# Tuning a nanobody against flagellar hook protein FlgE

The target is the bacterial flagellar hook protein FlgE, or a portion of it: MNSFSTALEVTSDNVANTGTTAFKSNAARFGDMVSSYYNTQSKDTDRRGAGSVALGVATDFAQGSFSTTTSWSDMAINGQGYFAVAKISLDDSGAATVNGQTFYTRDGSFHVDKSGYLVNYQGYAVLGADGQPIRVEATPNSPSHTNFYVDNKGQIWGYPTDTTLSTDPEMIGNPVKIVIFPNEGGLIRKGGNLYSVGPESKSPIDVTNNETLRGDIAGYTLEGSNVDLAKEMVNMIIYQASYNANSKSITTARDMLDTTINLVR

The starting binder is a 119-residue nanobody: QVQLVESGGGLVQAGGSLRLSCAASGSISSDNFMGWYRQAPGKQRELVATIFSPPPIRYADSVKGRFTISRDNAKNTVYLQMNSLKPEDTAVYYCRHIERVGGKVRKYWGQGTQVTVSS

In silico complex, binder last:
Amino acid sequence: MNSFSTALEVTSDNVANTGTTAFKSNAARFGDMVSSYYNTQSKDTDRRGAGSVALGVATDFAQGSFSTTTSWSDMAINGQGYFAVAKISLDDSGAATVNGQTFYTRDGSFHVDKSGYLVNYQGYAVLGADGQPIRVEATPNSPSHTNFYVDNKGQIWGYPTDTTLSTDPEMIGNPVKIVIFPNEGGLIRKGGNLYSVGPESKSPIDVTNNETLRGDIAGYTLEGSNVDLAKEMVNMIIYQASYNANSKSITTARDMLDTTINLVR
Amino acid sequence: QVQLVESGGGLVQAGGSLRLSCAASGSISSDNFMGWYRQAPGKQRELVATIFSPPPIRYADSVKGRFTISRDNAKNTVYLQMNSLKPEDTAVYYCRHIERVGGKVRKYWGQGTQVTVSS
Repeated sequence: MNSFSTALEVTSDNVANTGTTAFKSNAARFGDMVSSYYNTQSKDTDRRGAGSVALGVATDFAQGSFSTTTSWSDMAINGQGYFAVAKISLDDSGAATVNGQTFYTRDGSFHVDKSGYLVNYQGYAVLGADGQPIRVEATPNSPSHTNFYVDNKGQIWGYPTDTTLSTDPEMIGNPVKIVIFPNEGGLIRKGGNLYSVGPESKSPIDVTNNETLRGDIAGYTLEGSNVDLAKEMVNMIIYQASYNANSKSITTARDMLDTTINLVR
Repeated sequence: QVQLVESGGGLVQAGGSLRLSCAASGSISSDNFMGWYRQAPGKQRELVATIFSPPPIRYADSVKGRFTISRDNAKNTVYLQMNSLKPEDTAVYYCRHIERVGGKVRKYWGQGTQVTVSS
């Protein structure tokens, strides 16, 4: 009973997040414990109780589809890699320092905050190749650049607003930091679209400057969920039917026992 | 170091066409900035067209629909096809390259090629 309940919750969460940027679907695993009980099958009651236990939830890190947006700061990685984001503290001048744990994400829904930093919706700053927050605009009240573009290496470009000095596009900060993990399955989900390093994921490998390993970055683009809605709906139907069948079987067995006891009296 | 060599300039009648080439010596990344600028006598240098690879491509308003920038990454060459030339297009045309090497920004100009459009 509990394993099918867990599977239904996982499938429901996947369906609910079909429209969530860069969401990675989960699947309930009915693992070795269930298999071990079946191999020893010495008692039907023990088998039924044990056979319903879900052993864990695993994340499918497959890449989702891309959609074009109207914001230059919406980014997607085509291929391997994760953006690095971190909480920042601002000083009185608006300069930022990293003051917390680094999180990793495929969700490139970024924007420029009031201090000029590239951040996600939670206010976590996107880190550059130097491990520092990327500041797109040091003077937000008098913007120095416009017409921004992100190249496929993750380098932000902007054109000067004052063309009397220069008409060259300028590189804004360092390229967006991109990392990969030896074992993605070891990443710890930290709320929606953020991941942290776990014991089994091993240390992130910085691939920002490795064009062979790093995926290409695209601005004006977001990665969609990798949820296969048709598959999730089929699984939901299967899990609901399995849950209902087990419940009816238990109820029927108790009713038959009660009826037998009453007949014997 | 990157060296930029422009070619294809010359004298042409109004309404004519020219194709400028900018060949880069040395290794350049396909995602670096390449562009064409021009400087008419007595005027400041102005942007004409820019290209990244992959796009975007940008053109100055004065040349939209008449000029086309393109790039051959295998030859490390950027082209500017100039059609429907006007006398006001007369200028020295410069190739521009901007790249990041070892964390430092490097900016390069070519020597320039003269384009003269006679009325």

The site combines an aromatic patch (target Y149 and W157 on strands, Y159 in a loop) with a loop bearing T167, the acidic D168, P169 and M171. Target D151, N152 and K153 form a polar edge. All three binding loops of the nanobody, CDR1 to CDR3, reach the site, as do its framework residues Y37 and L47.

Every structure and outcome here is computed, and none rests on a measurement. Numbering runs sequentially along each chain rather than by an antibody scheme, and mutations always belong to the binder.

## 1. F52→V

F52, in CDR2, rests against target Y149 and W157. With valine here, predicted affinity rises above that of the starting design, and the mutation is carried forward.

V52 keeps only the Y149 contact, and the binder shifts: its F33 moves from target W157 to Y159, and its D31 gains a hydrogen bond to the backbone of target N152. The smaller side chain may let the whole interface settle differently.

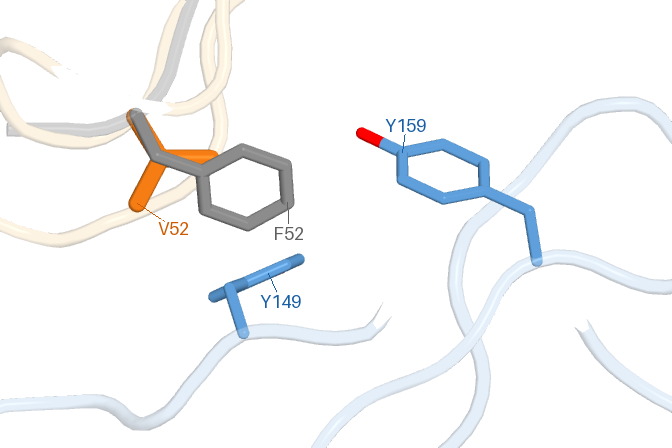
F52→V near target Y149 and Y159, with the old binder laid onto the new pose, the old side chain gray, the new one orange and target residues blue. Dashes in these pictures mark polar contacts in a single prediction; the text goes by what most predictions agree on, which may be fewer bonds.

## 2. R58→L, I98→R and K107→R

R58 in CDR2 touches target Y159. In CDR3, I98 lies against target W157, D168 and P169, and K107 forms a salt bridge with D168. Relative to the best design so far, these mutations greatly weaken the predicted association and are dropped.

The variant cannot be placed reliably on the target. Putting a charge into the largely nonpolar surroundings of I98 is a plausible cause, but no mutation is isolated.

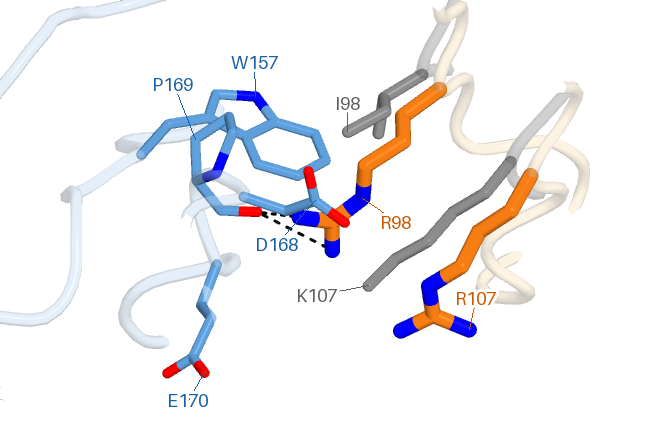
I98→R and K107→R with target W157, D168, P169 and E170.

## 3. R100→K

R100, in CDR3, now lies along target W157 and M171. The lysine variant underperforms the best design so far in predicted binding, so arginine stays.

K100 keeps the M171 contact and hydrogen-bonds to target Q155, but leaves W157. Since both side chains are positive, the difference probably reflects shape and packing.

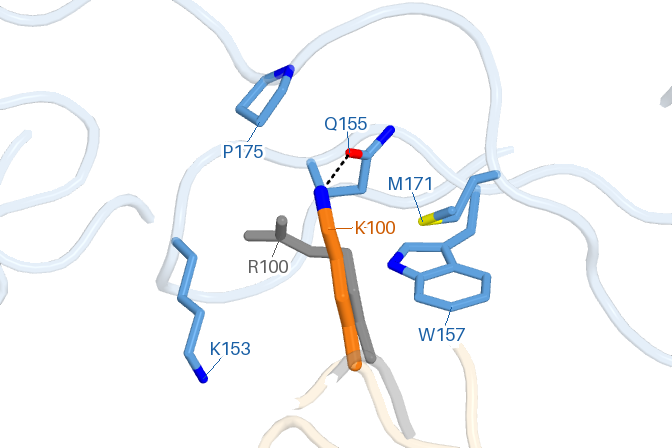
R100→K with target Q155, W157 and M171.

## 4. S29→T, P56→W and R58→Y

S29 in CDR1 grazes target N152, while P56 and R58 in CDR2 meet target Y149 and Y159, respectively. The combined change badly hurts predicted binding and is discarded.

No dependable bound arrangement emerges. Two new aromatic side chains might crowd the target's tyrosines, though there are no contacts to confirm this.

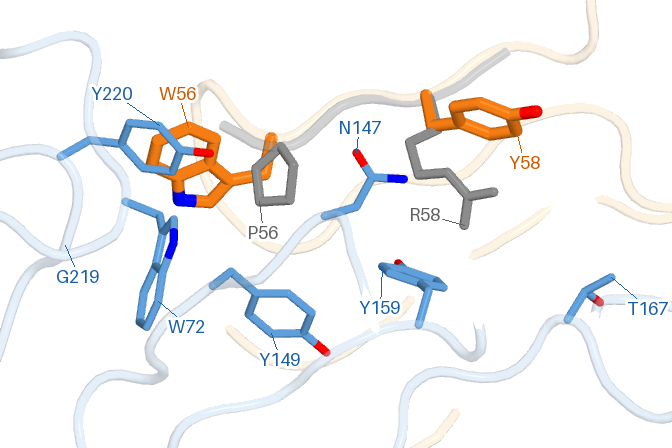
P56→W and R58→Y, laid onto the earlier pose, near target N147, Y149, Y159 and Y220.

## 5. T50→P

T50, in CDR2, only brushes target Y159. With proline, computed affinity increases, and this becomes the best design so far.

P50 makes equally little contact. Elsewhere, binder L47 reaches target Y159 and binder R58 hydrogen-bonds to target N147, while binder P56 leaves target Y149 and binder Y37 loses a hydrogen bond to target T167. Proline restricts the backbone, so it may act by repositioning its neighbours.

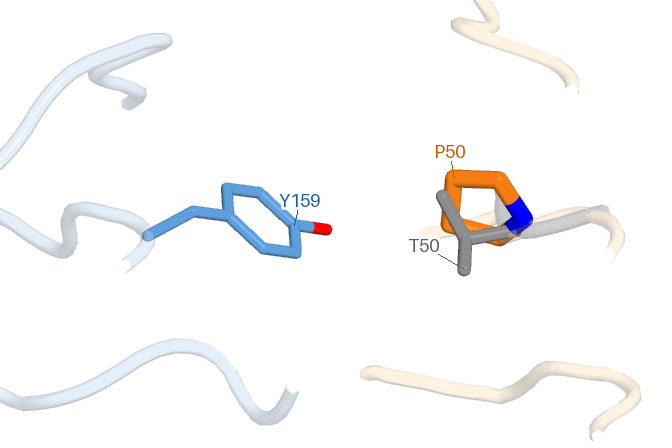
T50→P beside target Y159.

## 6. S53→M, R96→V and G103→R

S53 in CDR2 has no lasting target contact. In CDR3, R96 forms a salt bridge with target D168, and G103 skims target M171. The mutations leave the predicted association about the same and are not kept.

Neither M53 nor V96 holds a contact, and R103 remains peripheral. The R96 salt bridge may be dispensable, or its loss may be offset by new contacts from binder S29 and N32 to target N152.

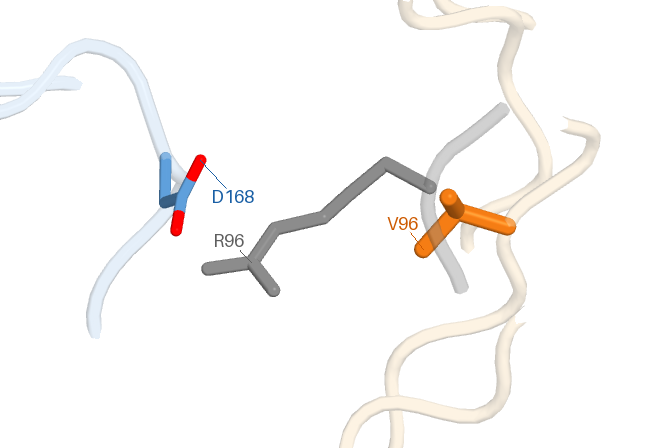
R96→V beside target D168.

## 7. D31→Y, R100→Q and V105→Y

D31 in CDR1 hydrogen-bonds to target N152, close to the like charge of target D151. In CDR3, R100 touches target Q155 and M171, and V105 touches target W157 and M171. This variant falls far short of the best design so far in predicted binding and is set aside.

Its placement is too uncertain to interpret. Lost hydrogen bonds at position 31 or crowding at 105 could each contribute.

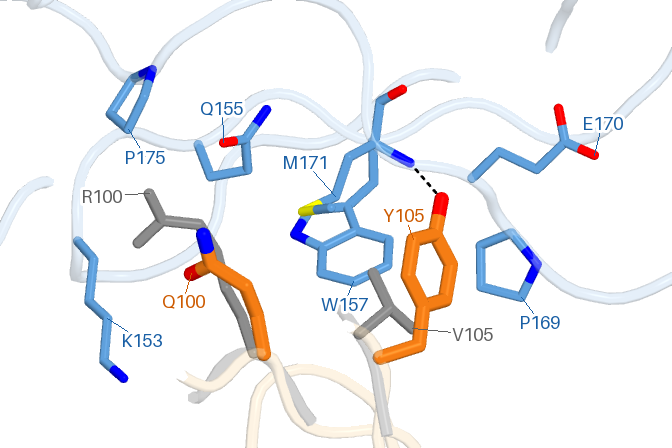
R100→Q and V105→Y with target Q155, W157 and M171.

## 8. V52→W

V52 touches only target Y149. The change to tryptophan hurts modelled binding, so valine stays.

W52 contacts target Y149, W157 and P169 and hydrogen-bonds to Y159, while binder F33 loses its contact with that tyrosine. That loss may count, but the contacts do not readily explain the result: a richer-looking interface can fare worse.

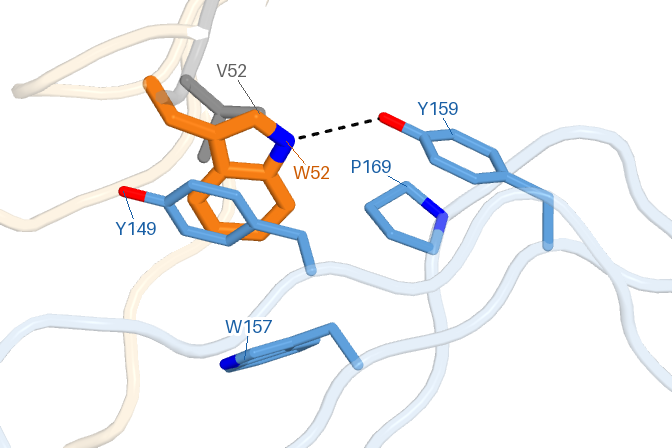
V52→W among target Y149, W157, Y159 and P169.

## 9. V52→I

Isoleucine adds one carbon to the valine resting on target Y149. Predicted affinity decreases, and the mutation is not retained.

I52 still meets Y149, and binder Y37 even gains contacts with target T167. A subtle mismatch in shape is possible, but no lost contact accounts for the decline.

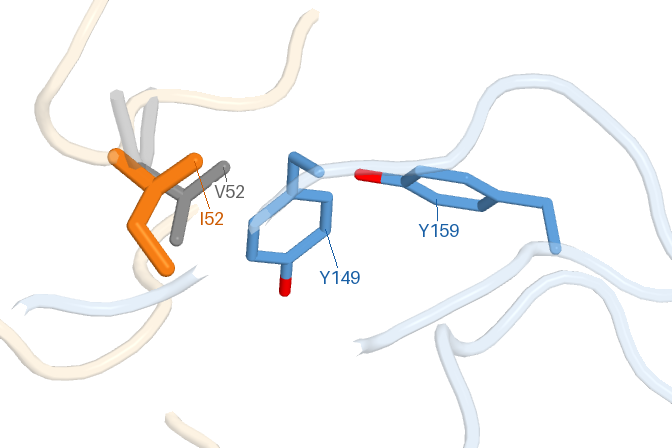
V52→I near target Y149 and Y159.

## 10. G103→K

G103 sits at the fringe of the interface, just reaching target M171. Lysine leaves the computed association essentially unaltered, so glycine remains.

K103 is just as marginal, although binder R100 gains contact with target W157. Together with variant 6, this suggests that the position tolerates long, positive side chains without benefiting from them.

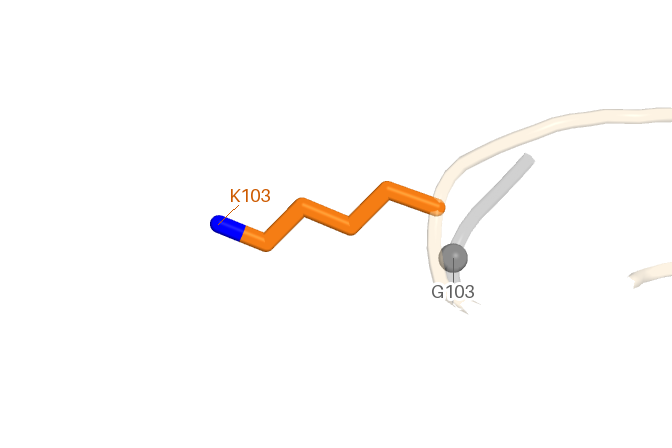
G103→K, with no target residue close enough to be drawn.

## 11. V105→L

V105 nestles against target W157 and M171. The leucine variant underperforms the best design so far in predicted binding and is dropped.

L105 keeps both partners, but binder I98 loses contact with target W157. The longer side chain may displace its neighbour from that ring.

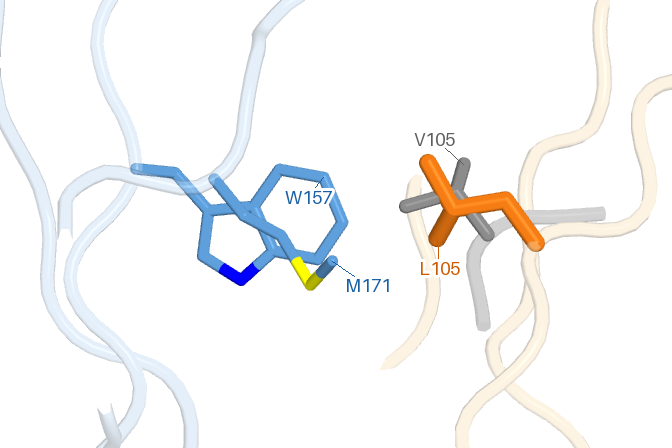
V105→L against target W157 and M171.

## 12. V52→W, P54→K and R100→L

V52 touches target Y149, P54 in CDR2 has no persistent contact, and R100 lies against target Q155 and M171. Together the changes help predicted binding, and all are carried forward.

W52 makes the same contacts as in variant 8. The K54 backbone hydrogen-bonds to target Y149, as the P54 backbone did there, and L100 rests on the nonpolar target M171. Since tryptophan alone was unfavorable, the gain presumably depends on K54, L100 or their interplay with it.

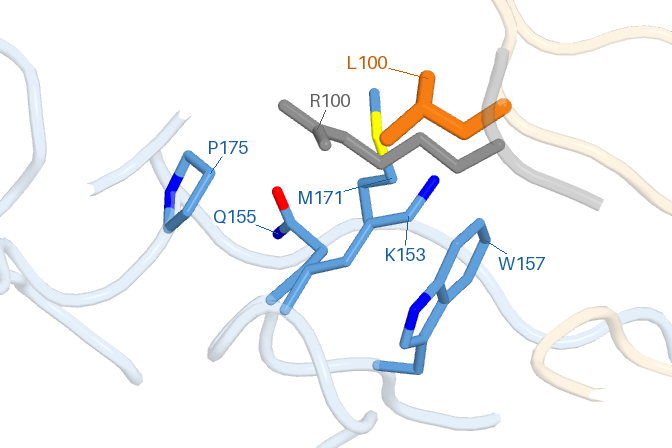
R100→L with target K153, Q155, W157 and M171.

## 13. P50→T, P56→Q and R58→I

In CDR2, P50 grazes target Y159, P56 touches target Y220, and R58 meets target N147 and hydrogen-bonds to Y220. With these mutations, predicted affinity increases, and all are kept.

The restored T50 hydrogen-bonds to target Y159. Q56 hydrogen-bonds to target Y220 and the F148 backbone while touching Y149, and I58 lies against target N147 and Y159. The added polar pairing may explain the gain, though no single mutation can be credited.

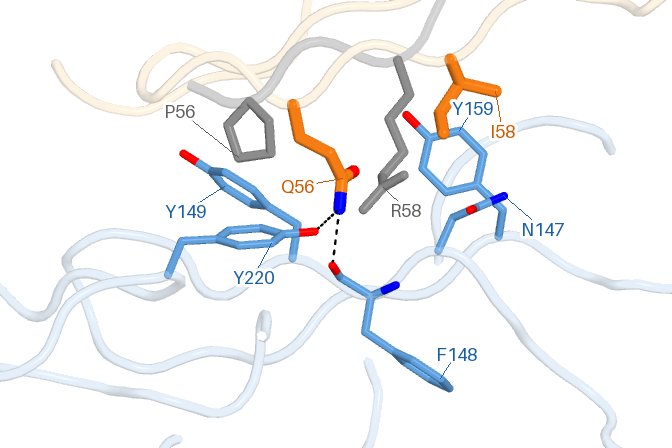
P56→Q and R58→I with target N147, F148, Y149, Y159 and Y220.

## 14. K107→Y

K107 forms a salt bridge with target D168. Relative to the best design so far, tyrosine greatly weakens the predicted association and is rejected.

The variant has no trustworthy docked structure. Tyrosine cannot replace the positive charge, so losing the salt bridge is a likely cause, although the ring's bulk may also matter.

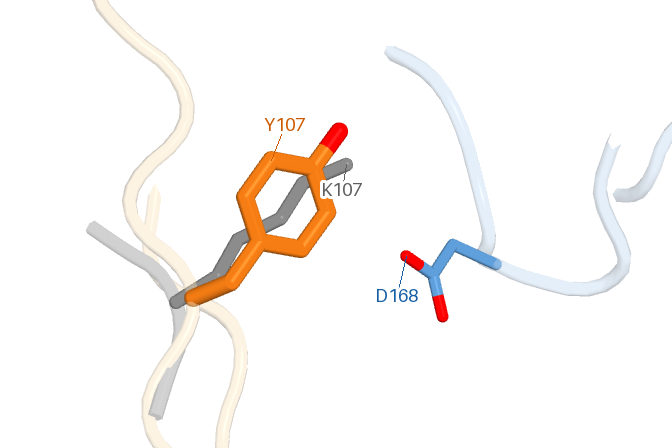
K107→Y, laid onto the earlier pose, beside target D168.

## What FlgE wants from a binder

The overall best design is variant 13, predicted to bind far better than the start, with a confidently modelled interface. It carries F52→W, P54→K, P56→Q, R58→I and R100→L: QVQLVESGGGLVQAGGSLRLSCAASGSISSDNFMGWYRQAPGKQRELVATIWSKPQIIYADSVKGRFTISRDNAKNTVYLQMNSLKPEDTAVYYCRHIELVGGKVRKYWGQGTQVTVSS

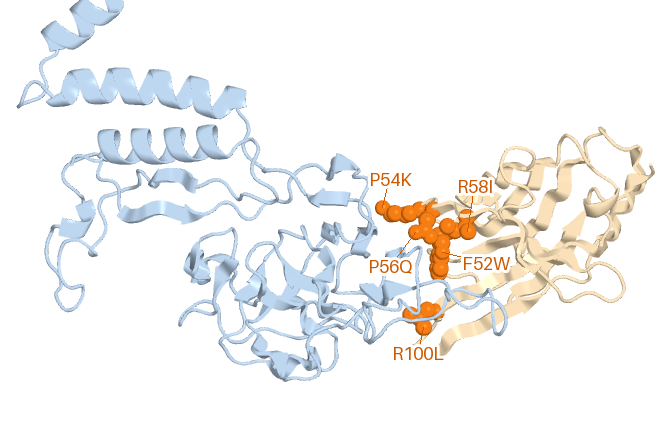
The final complex, with the target pale blue, the binder pale orange and side chains that differ from the start as orange spheres.

The predictions favor nonpolar cover over target Y149, W157, Y159, P169 and M171, supplied by aromatic binder F33 and W52 and aliphatic L47, I58, I98, L100 and V105. Around it they favor hydrogen bonds: binder S29, S30 and D31 at the polar edge, Y37 to target T167 and D168, T50 to target Y159, and Q56 to target F148 and Y220. They also favor positive charge facing target D168, with stronger evidence for binder K107 than for R96.

The predictions argue against tyrosine at binder position 107, enlarging V105, lysine at 100 and isoleucine at 52. Charge at 98 and aromatics at 56 and 58 are suspect, though tested only in groups. Position 52 depends on context: valine fares best as a lone change, and tryptophan is favored only as part of a combination.